Q: The site pairs an exposed greasy patch, made of alanines, valines and a leucine, with a positively charged edge of arginine and lysine. How does a small helical binder suit both? The target is an HPr family phosphocarrier protein from Oceanidesulfovibrio.

Target sequence: MAERKDTMENAENGDVLTARTEVRVMNEQGLHARPAAKLAQEAQKYGCEVYLVAGDERVDAKSVVDILTLAAAHGTDLVLETQGEGASEAADRLALFFRNRFEDTV

Starting binder, 78 residues: SMSIERLIDILEDVLRMLEEMGSPEAEELKREAQELMREIRRMKHMSRRERRRMIRRLKRLLERAVELEAEEEEEEEQ

Structure prediction before any mutation:
């Protein structure tokens, strides 16, 4: 079992899986329409909850419009937070997606 | 909540995305985005209900655009 600081108590289940990883917006024009839509589409592939956190703002990463409300510029550091079944895998995969500037290929 | 100006800014981003695609389906989506932008620009005041409706339409347009891009990539793999 992997060591986790974020997996503490849950009144309903006691074993809510939560993952948090730091990501950075590498797109020169920021998290605008295309990268936001690609991120939301990728996040929708996972059954767990997926959030992006910027300071005091926390938005649903499965909603393209919610992502766009962050107005995250190039170089902005965010926290990718996942909760539920498959949260750790989702966080890892989505973090790689950020590194590839929301491009899966060449 | 999202302002009229911000909705227009997002729609302009969508149009740029679709312009990079050259397919007939992309052109249809561009026309839909332009129509939505015209509707929003004609509004002097947007009620809460109208705002939710416009946001839903924008979300659908973005999702369709991303789906179209993915479909075109799959066809290239054949």
């Amino acid at each position: 079992m992997a060591e986790r600081k974020d997996t503490m108590e849950n009144a309903e289940n006691g074993d809510v899986l939560t993952a948090r990883t730091e990501v950075r917006v590498m797109n020169e024009q920021g998290l605008h329409a295309r990268p936001a839509a690609k991120l939301a589409q990728e996040a929708q592939k996972y059954g767990c909850e997926v959030y992006l956190v910027a300071g005091d703002e926390r938005v649903d990463a499965k909603s393209v419009v919610d992502i766009l409300t962050l107005a995250a510029a190039h170089g902005t550091d965010l926290v990718l937070e996942t909760q539920g079944e498959g949260a750790s895998e989702a966080a890892d995969r989505l973090a790689l997606f950020f590194r590839n500037r929301f491009e899966d290929t060449v | 909540s999202m302002s009229i100006e911000r909705l227009i800014d997002i729609l302009e981003d969508v149009l740029r995305m679709l312009e990079e695609m050259g397919s007939p389906e992309a052109e249809e989506l561009k026309r839909e985005a332009q129509e939505l932008m015209r509707e929003i620009r004609r509004m002097k005041h947007m009620s809460r209900r109208e705002r939710r409706r416009m946001i839903r339409r924008l979300k659908r347009l973005l999702e369709r655009a991303v789906e179209l891009e993915a479909e075109e990539e799959e066809e290239e793999e054949q």

A: It uses its first and third helices. The binder's Ile10, Asp13, Ile55, Lys59, Leu62 and Val66 cover the target's Ala33, Ala37, Val64, Val65 and Leu68, while its Met17, Glu20 and Glu69 meet the charged edge at Arg34 and Lys38. All structures and outcomes here are computed by a structural model and remain unverified by measurement. Each mutant is built on, and compared with, the best design so far, called the reference.

Q: The binder's Val14, in the first helix, has no steady target contact. Can V14G be regarded as beneficial?

A: No, it is predicted to be inconsequential. Glycine makes no contact either. The binder's Leu62 loses the target's Ala33 and Ala37 while its Leu58 gains Val65, shifts that may offset each other.

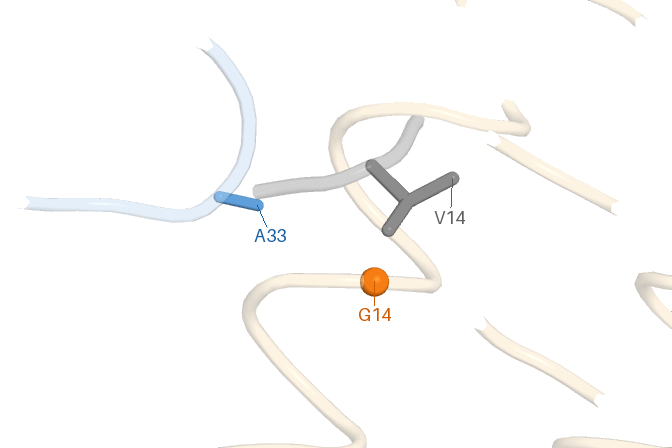
V14G near the target's Ala33, with the old side chain gray, the new one orange and target residues blue. Here and below, any dashes link polar atoms that lie close in one sampled model; the description keeps to bonds found in a majority of the models.

Q: The binder's Glu67, in the third helix, grazes the target's Gln41. Should I prioritize E67D?

A: There is no particular reason to; predicted binding is unchanged. The shorter aspartate gives up that contact, which was probably worth little.

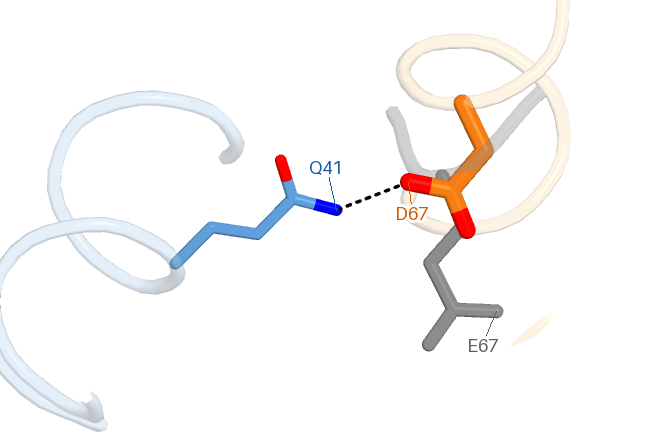
E67D with the target's Gln41.

Q: The binder's Val66 rests on the target's Ala37, Lys38 and Gln41. How does V66M stack up against the reference?

A: Roughly level in the model. Methionine keeps Ala37 and Lys38 and trades Gln41 for Arg34, while the binder's Glu69 loses its salt bridge to Lys38. Either nonpolar side chain seems able to cover this spot.

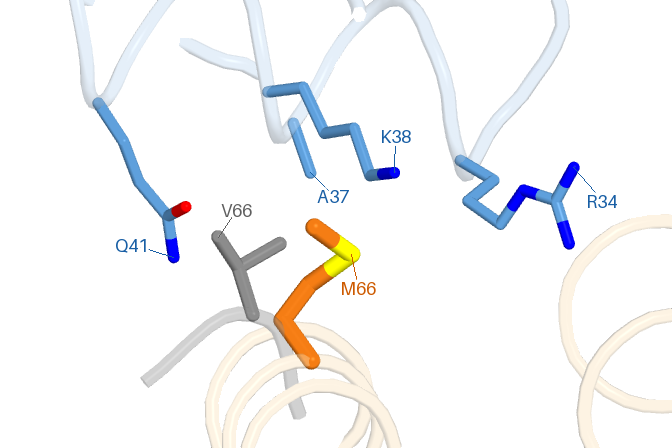
V66M with the target's Arg34, Ala37, Lys38 and Gln41.

Q: The binder's Glu63 brushes the target's Gln44. How does binding shift, if at all, with E63P?

A: Predicted binding doesn't shift. Proline makes no steady contact. The binder's Lys59 gains a salt bridge to the target's Asp66, while its Leu62 loses Ala37 and its Glu69 loses Lys38. Proline usually strains a helix, so I would treat this tolerance cautiously.

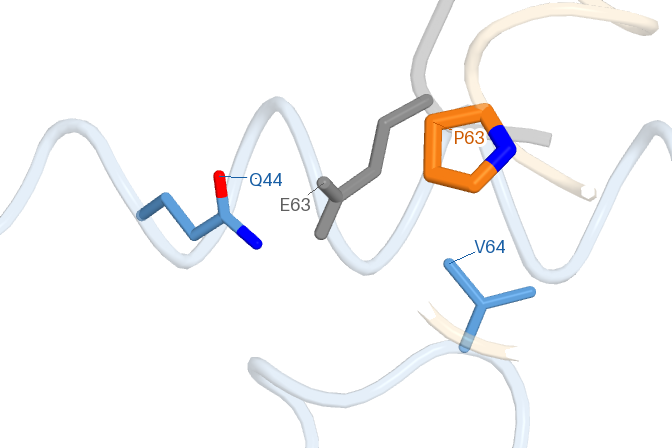
E63P with the target's Gln44 and Val64.

Q: The binder's Asp13 lies against the target's Ala33, and its Leu62 against Ala33, Ala37 and Val64. Rank D13S plus L62F against the reference.

A: The reference is predicted to bind more strongly. The model cannot place this mutant with confidence, so there are no new contacts to trust. The pair may disturb the fit around Ala33, but neither substitution can be blamed alone.

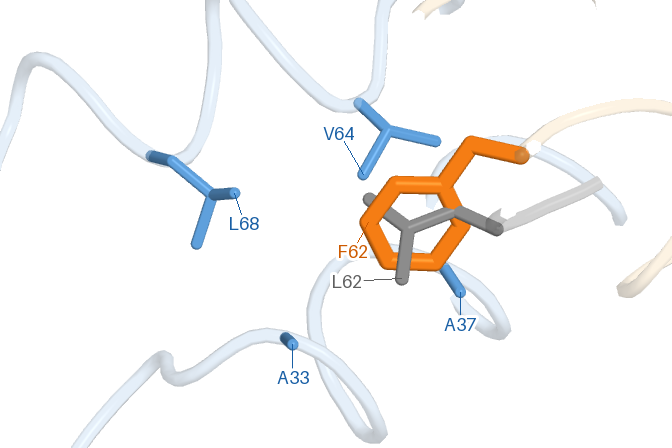
L62F with the target's Ala33, Ala37, Val64 and Leu68.

Q: The binder's Glu73 only just reaches the target's Lys38. Is E73W beneficial for engaging the target?

A: No, it is inconsequential in the model. Tryptophan finds no steady partner, and the binder's Leu62 slips off the target's Ala37. A large ring presumably adds little without a surface to lie on.

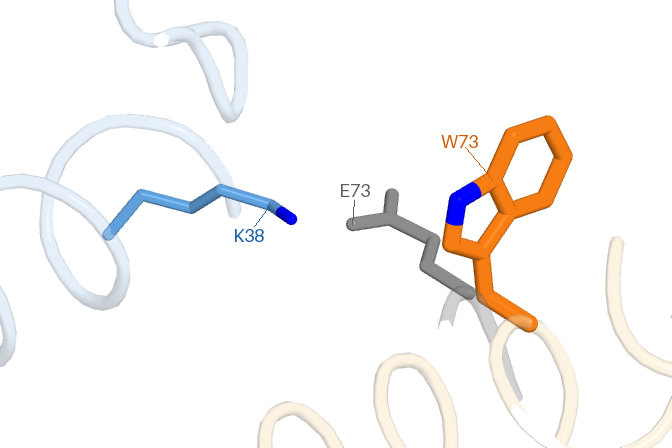
E73W with the target's Lys38.

Q: The binder's Arg6 lightly touches the target's Leu68 and Ala71. Does R6L deserve priority?

A: Not particularly; computed binding stays about the same. Leucine only skims Leu68, apparently too lightly for its greasiness to pay. The starting design remains the reference.

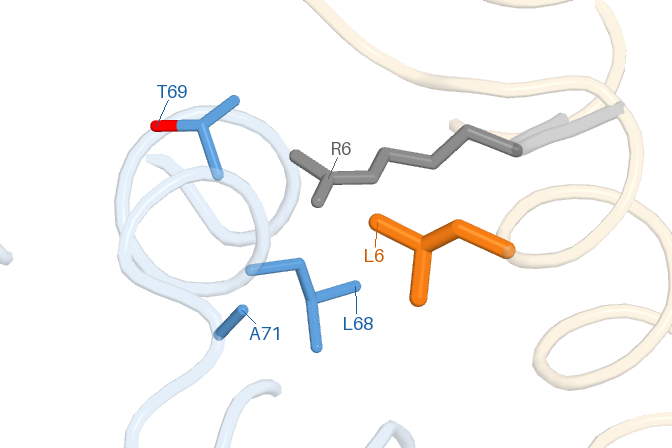
R6L with the target's Leu68, Thr69 and Ala71.

Q: The binder's Met17 leans on the target's Arg34, and its Met54 has no steady contact. How does M17W plus M54K compare with the reference?

A: Far ahead in predicted binding, so both substitutions are carried forward. Trp17 covers the target's Ala37 as well as Arg34, Lys54 makes no steady contact, and the binder's Asp13 now also meets His32. A broad indole ring suits both arginine's flat charged group and alanine's methyl. That makes tryptophan the likelier cause, though neither substitution is tested alone.

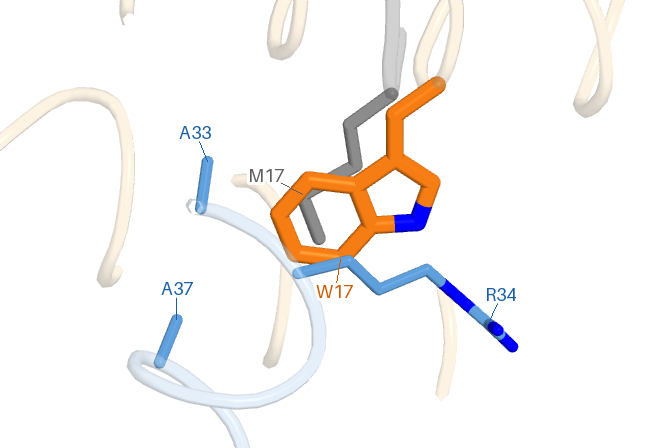
M17W with the target's Ala33, Arg34 and Ala37.

Q: In this reference, the binder's Arg6 hydrogen-bonds to the backbone of the target's Leu68, and its Glu69 forms salt bridges with Arg34 and Lys38. Which way does binding move with R6Y plus E69R?

A: Sharply downward, by prediction. Tyr6 keeps the backbone bond and adds the target's Ala71, but Arg69 has no steady contact. The binder's Glu20 picks up Arg34, while its Met2, Leu62 and Val66 lose Val65, Ala37 and Lys38, respectively. Putting a positive charge beside two others is the likely problem, although the pairing leaves that unproven.

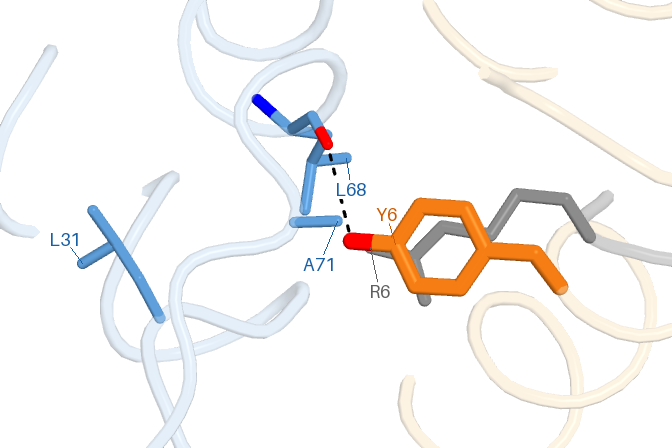
R6Y with the target's Leu31, Leu68 and Ala71.

Q: E69N alone replaces that same salt-bridging glutamate. Which binds more strongly, mutant or reference?

A: The reference, by a large predicted margin. Asn69 hardly reaches the target's Arg34, and the binder shifts position. Its Leu62 gains Val65 and Leu68, but its Met2 and Ile55 leave Val65 and its Arg6 loses the backbone bond. Asparagine is shorter and neutral, which suggests that glutamate's charge and reach help hold the whole binder in place.

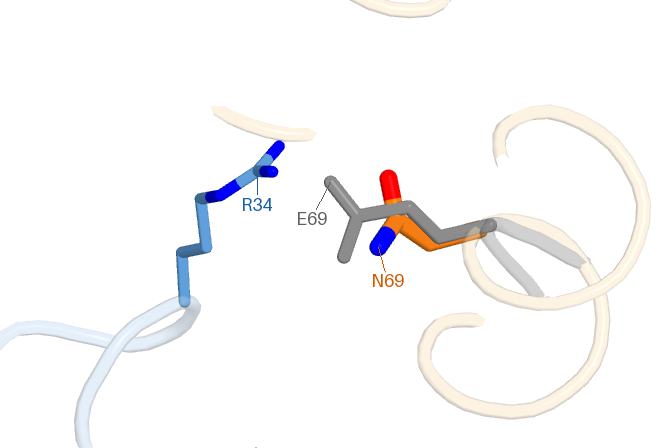
E69N with the target's Arg34, the old binder laid onto the new pose.

Q: The binder's Gly22, in a loop, and Glu76, late in the third helix, have no steady target contacts. Can G22E plus E76A be considered beneficial?

A: No, the pair is predicted to make little difference. Neither new residue engages the target. The binder's Leu62 loses Ala37 and its Val66 loses Lys38, at no evident cost.

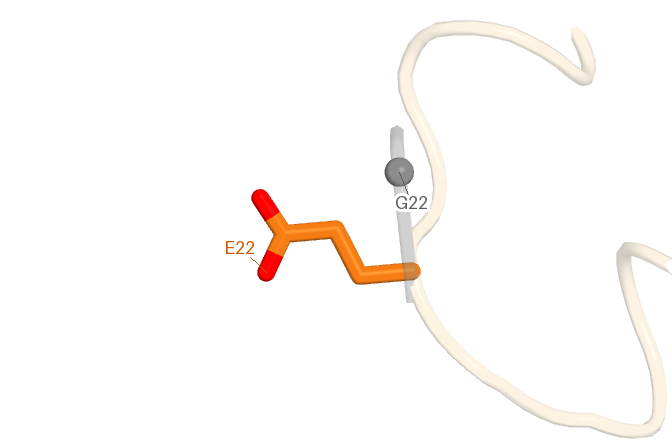
G22E, with no target residue close enough to draw.

Q: The binder's Met37, in the second helix, also lacks a steady contact. Should I put M37R high on my list?

A: No particular reason; expected binding is unchanged. Arginine makes no contact either, probably because this position lies away from the interface.

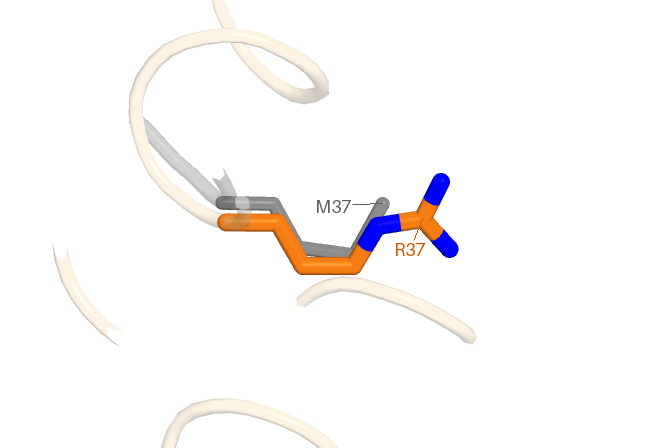
M37R, with no target residue near enough to show.

Q: R6K plus L62Y replaces the binder's hydrogen-bonding arginine and its leucine on the target's Ala33, Ala37 and Val64. How does that stack up?

A: Far behind the reference in the prediction, with no reliable placement on the target. Tyrosine may be too bulky and polar for that patch, and lysine may not reproduce the backbone bond, but their effects cannot be separated.

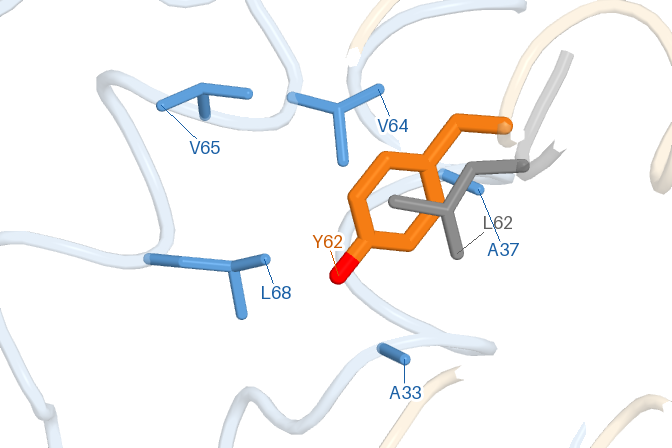
L62Y with the target's Ala33, Ala37, Val64, Val65 and Leu68.

Q: The binder's Glu72 has no steady partner on the target. Does binding shift with E72L?

A: Not in the model. Leucine finds no partner either. Unlike nearby Glu69, this glutamate has no salt bridge to the target to lose, which probably explains the tolerance.

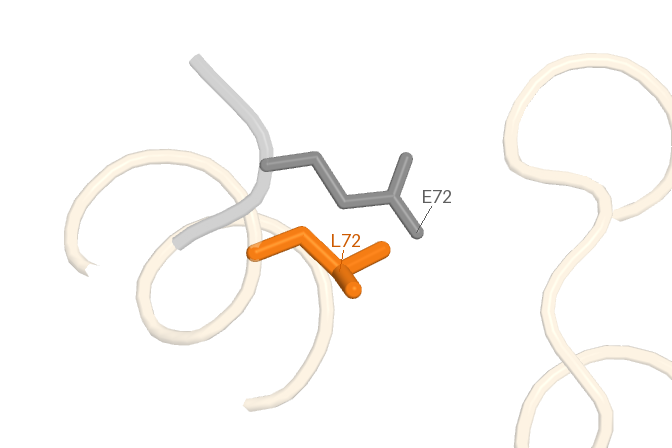
E72L, with no target residue within drawing range.

Q: The binder's Ile10 sits against the target's Leu68. How would you rank I10N against the reference?

A: The mutant is predicted to be stronger and becomes the reference. Asn10 still sits against Leu68, while the binder's Met2 leaves Val65 and its Asp13 loses its contacts with His32, including a hydrogen bond. The contacts don't explain the gain.

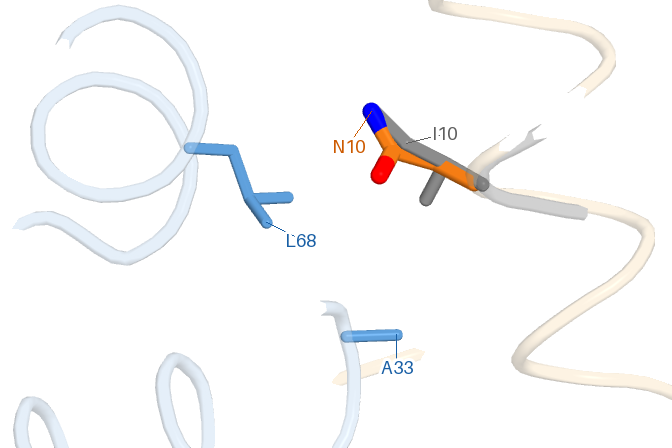
I10N with the target's Ala33 and Leu68.

Q: The binder's Leu62 now rests on the target's Ala33 and Val64. Is L62F beneficial on its own?

A: No, it is predicted to be strongly detrimental. Phenylalanine keeps both contacts and adds Leu68, so touching more does not mean fitting better. A rigid ring probably seats less well here than leucine's smaller branched side chain, consistent with both earlier mutants carrying an aromatic at this position.

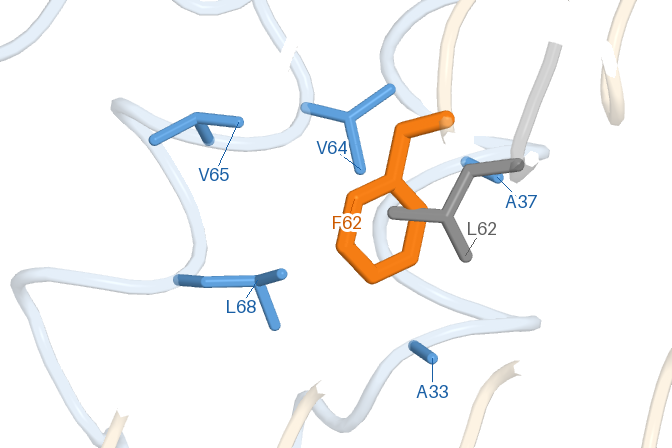
L62F with the target's Ala33, Ala37, Val64, Val65 and Leu68.

Q: The binder's Asp13 still lies against the target's Ala33. Should I prioritize D13H?

A: No, deprioritize it; predicted binding falls steeply. Histidine meets the target's His32 instead of Ala33, while the binder's Glu20 gains a salt bridge to Arg34 and its Val66 loses Lys38. Aspartate's compact shape and negative charge may suit this spot near Arg34 better.

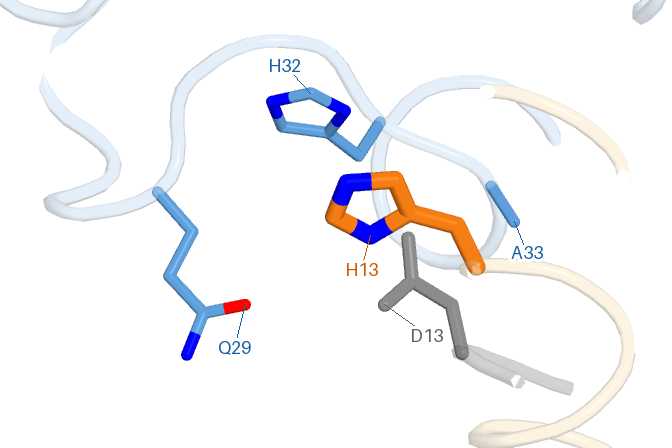
D13H with the target's Gln29, His32 and Ala33.

Q: R6T plus D13S replaces that aspartate along with the binder's arginine that bonds to the target's Leu68 backbone. Where does it stand against the reference?

A: Far behind, as modelled. Thr6 only grazes Leu68. Ser13 hydrogen-bonds to the target's His32, the binder's Asn10 bonds to the Ala33 backbone, and its Val66 loses Lys38. The new bonds apparently cannot make up for losing arginine's reach, aspartate's charge, or both. Since serine is small, bulk alone seems unlikely to explain the pattern at position 13.

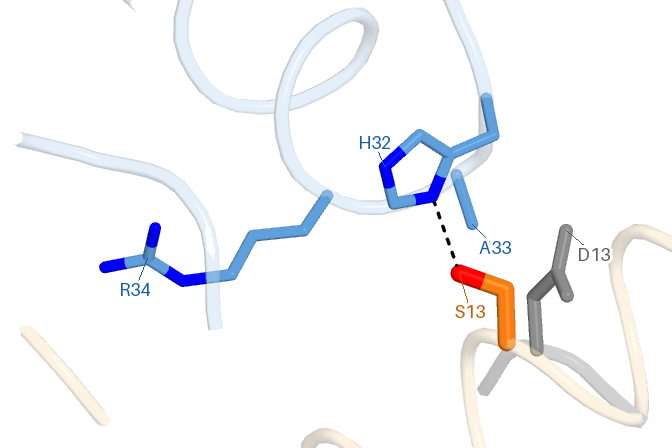
D13S with the target's His32, Ala33 and Arg34.

Q: The binder's Ala70 makes no steady contact. Can you tell me how binding shifts with A70K?

A: It is predicted to hold steady. Lysine just brushes the target's Gln41, probably too lightly to matter, and the reference stays as it is.

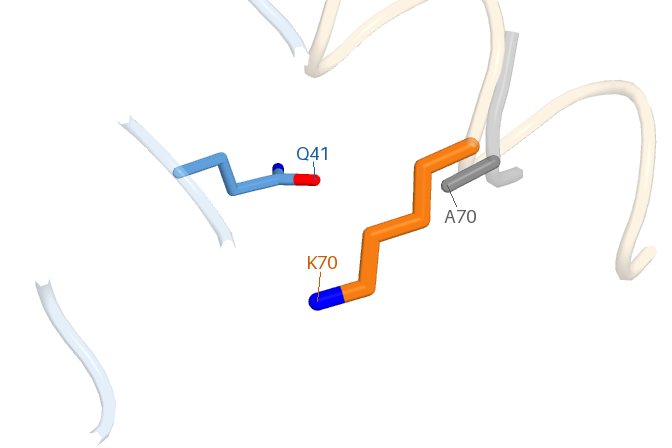
A70K with the target's Gln41.

Q: Which design is best overall?

A: The one carrying I10N, M17W and M54K. It is predicted to bind far better than the start, with a confidently modelled interface.

Final binder: SMSIERLIDNLEDVLRWLEEMGSPEAEELKREAQELMREIRRMKHMSRRERRRKIRRLKRLLERAVELEAEEEEEEEQ

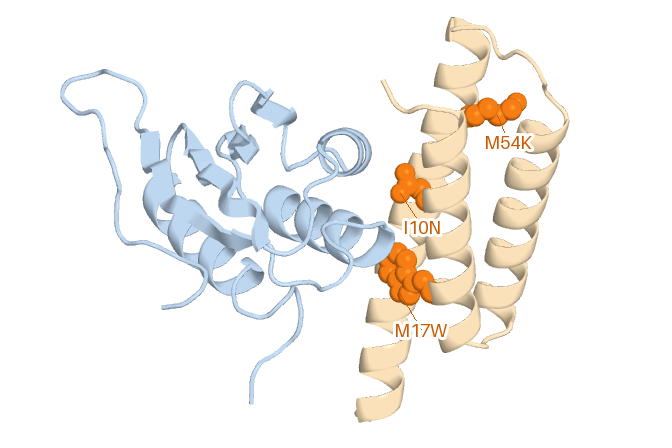
The final complex, with the target pale blue, the binder pale orange and the side chains that differ from the start as orange spheres.

Q: What does this target want from a binder?

A: At the charged edge, the predictions favor a long acidic side chain at binder position 69, where glutamate bridges the target's Arg34 and Lys38. They also favor tryptophan at 17, across Arg34 and Ala37, although its gain comes together with M54K.

On the greasy patch, they favor leucine at binder position 62 against the target's Ala33 and Val64, with aspartate at 13 beside Ala33. Valine at 66 covers Ala37, Lys38 and Gln41, and methionine does about as well in the starting design. The binder's Ile55 and Lys59 rest on Val65, though neither is varied. Around the target's Leu68, asparagine is preferred to isoleucine at 10, Met2 adds a contact, and Arg6 supplies a backbone hydrogen bond whose own value remains uncertain.

The predictions argue against aromatic rings at binder position 62, a neutral or positive residue at 69, and replacing Asp13. They offer little reward for changing positions that scarcely meet the target, such as 37, 67, 70, 72 and 73.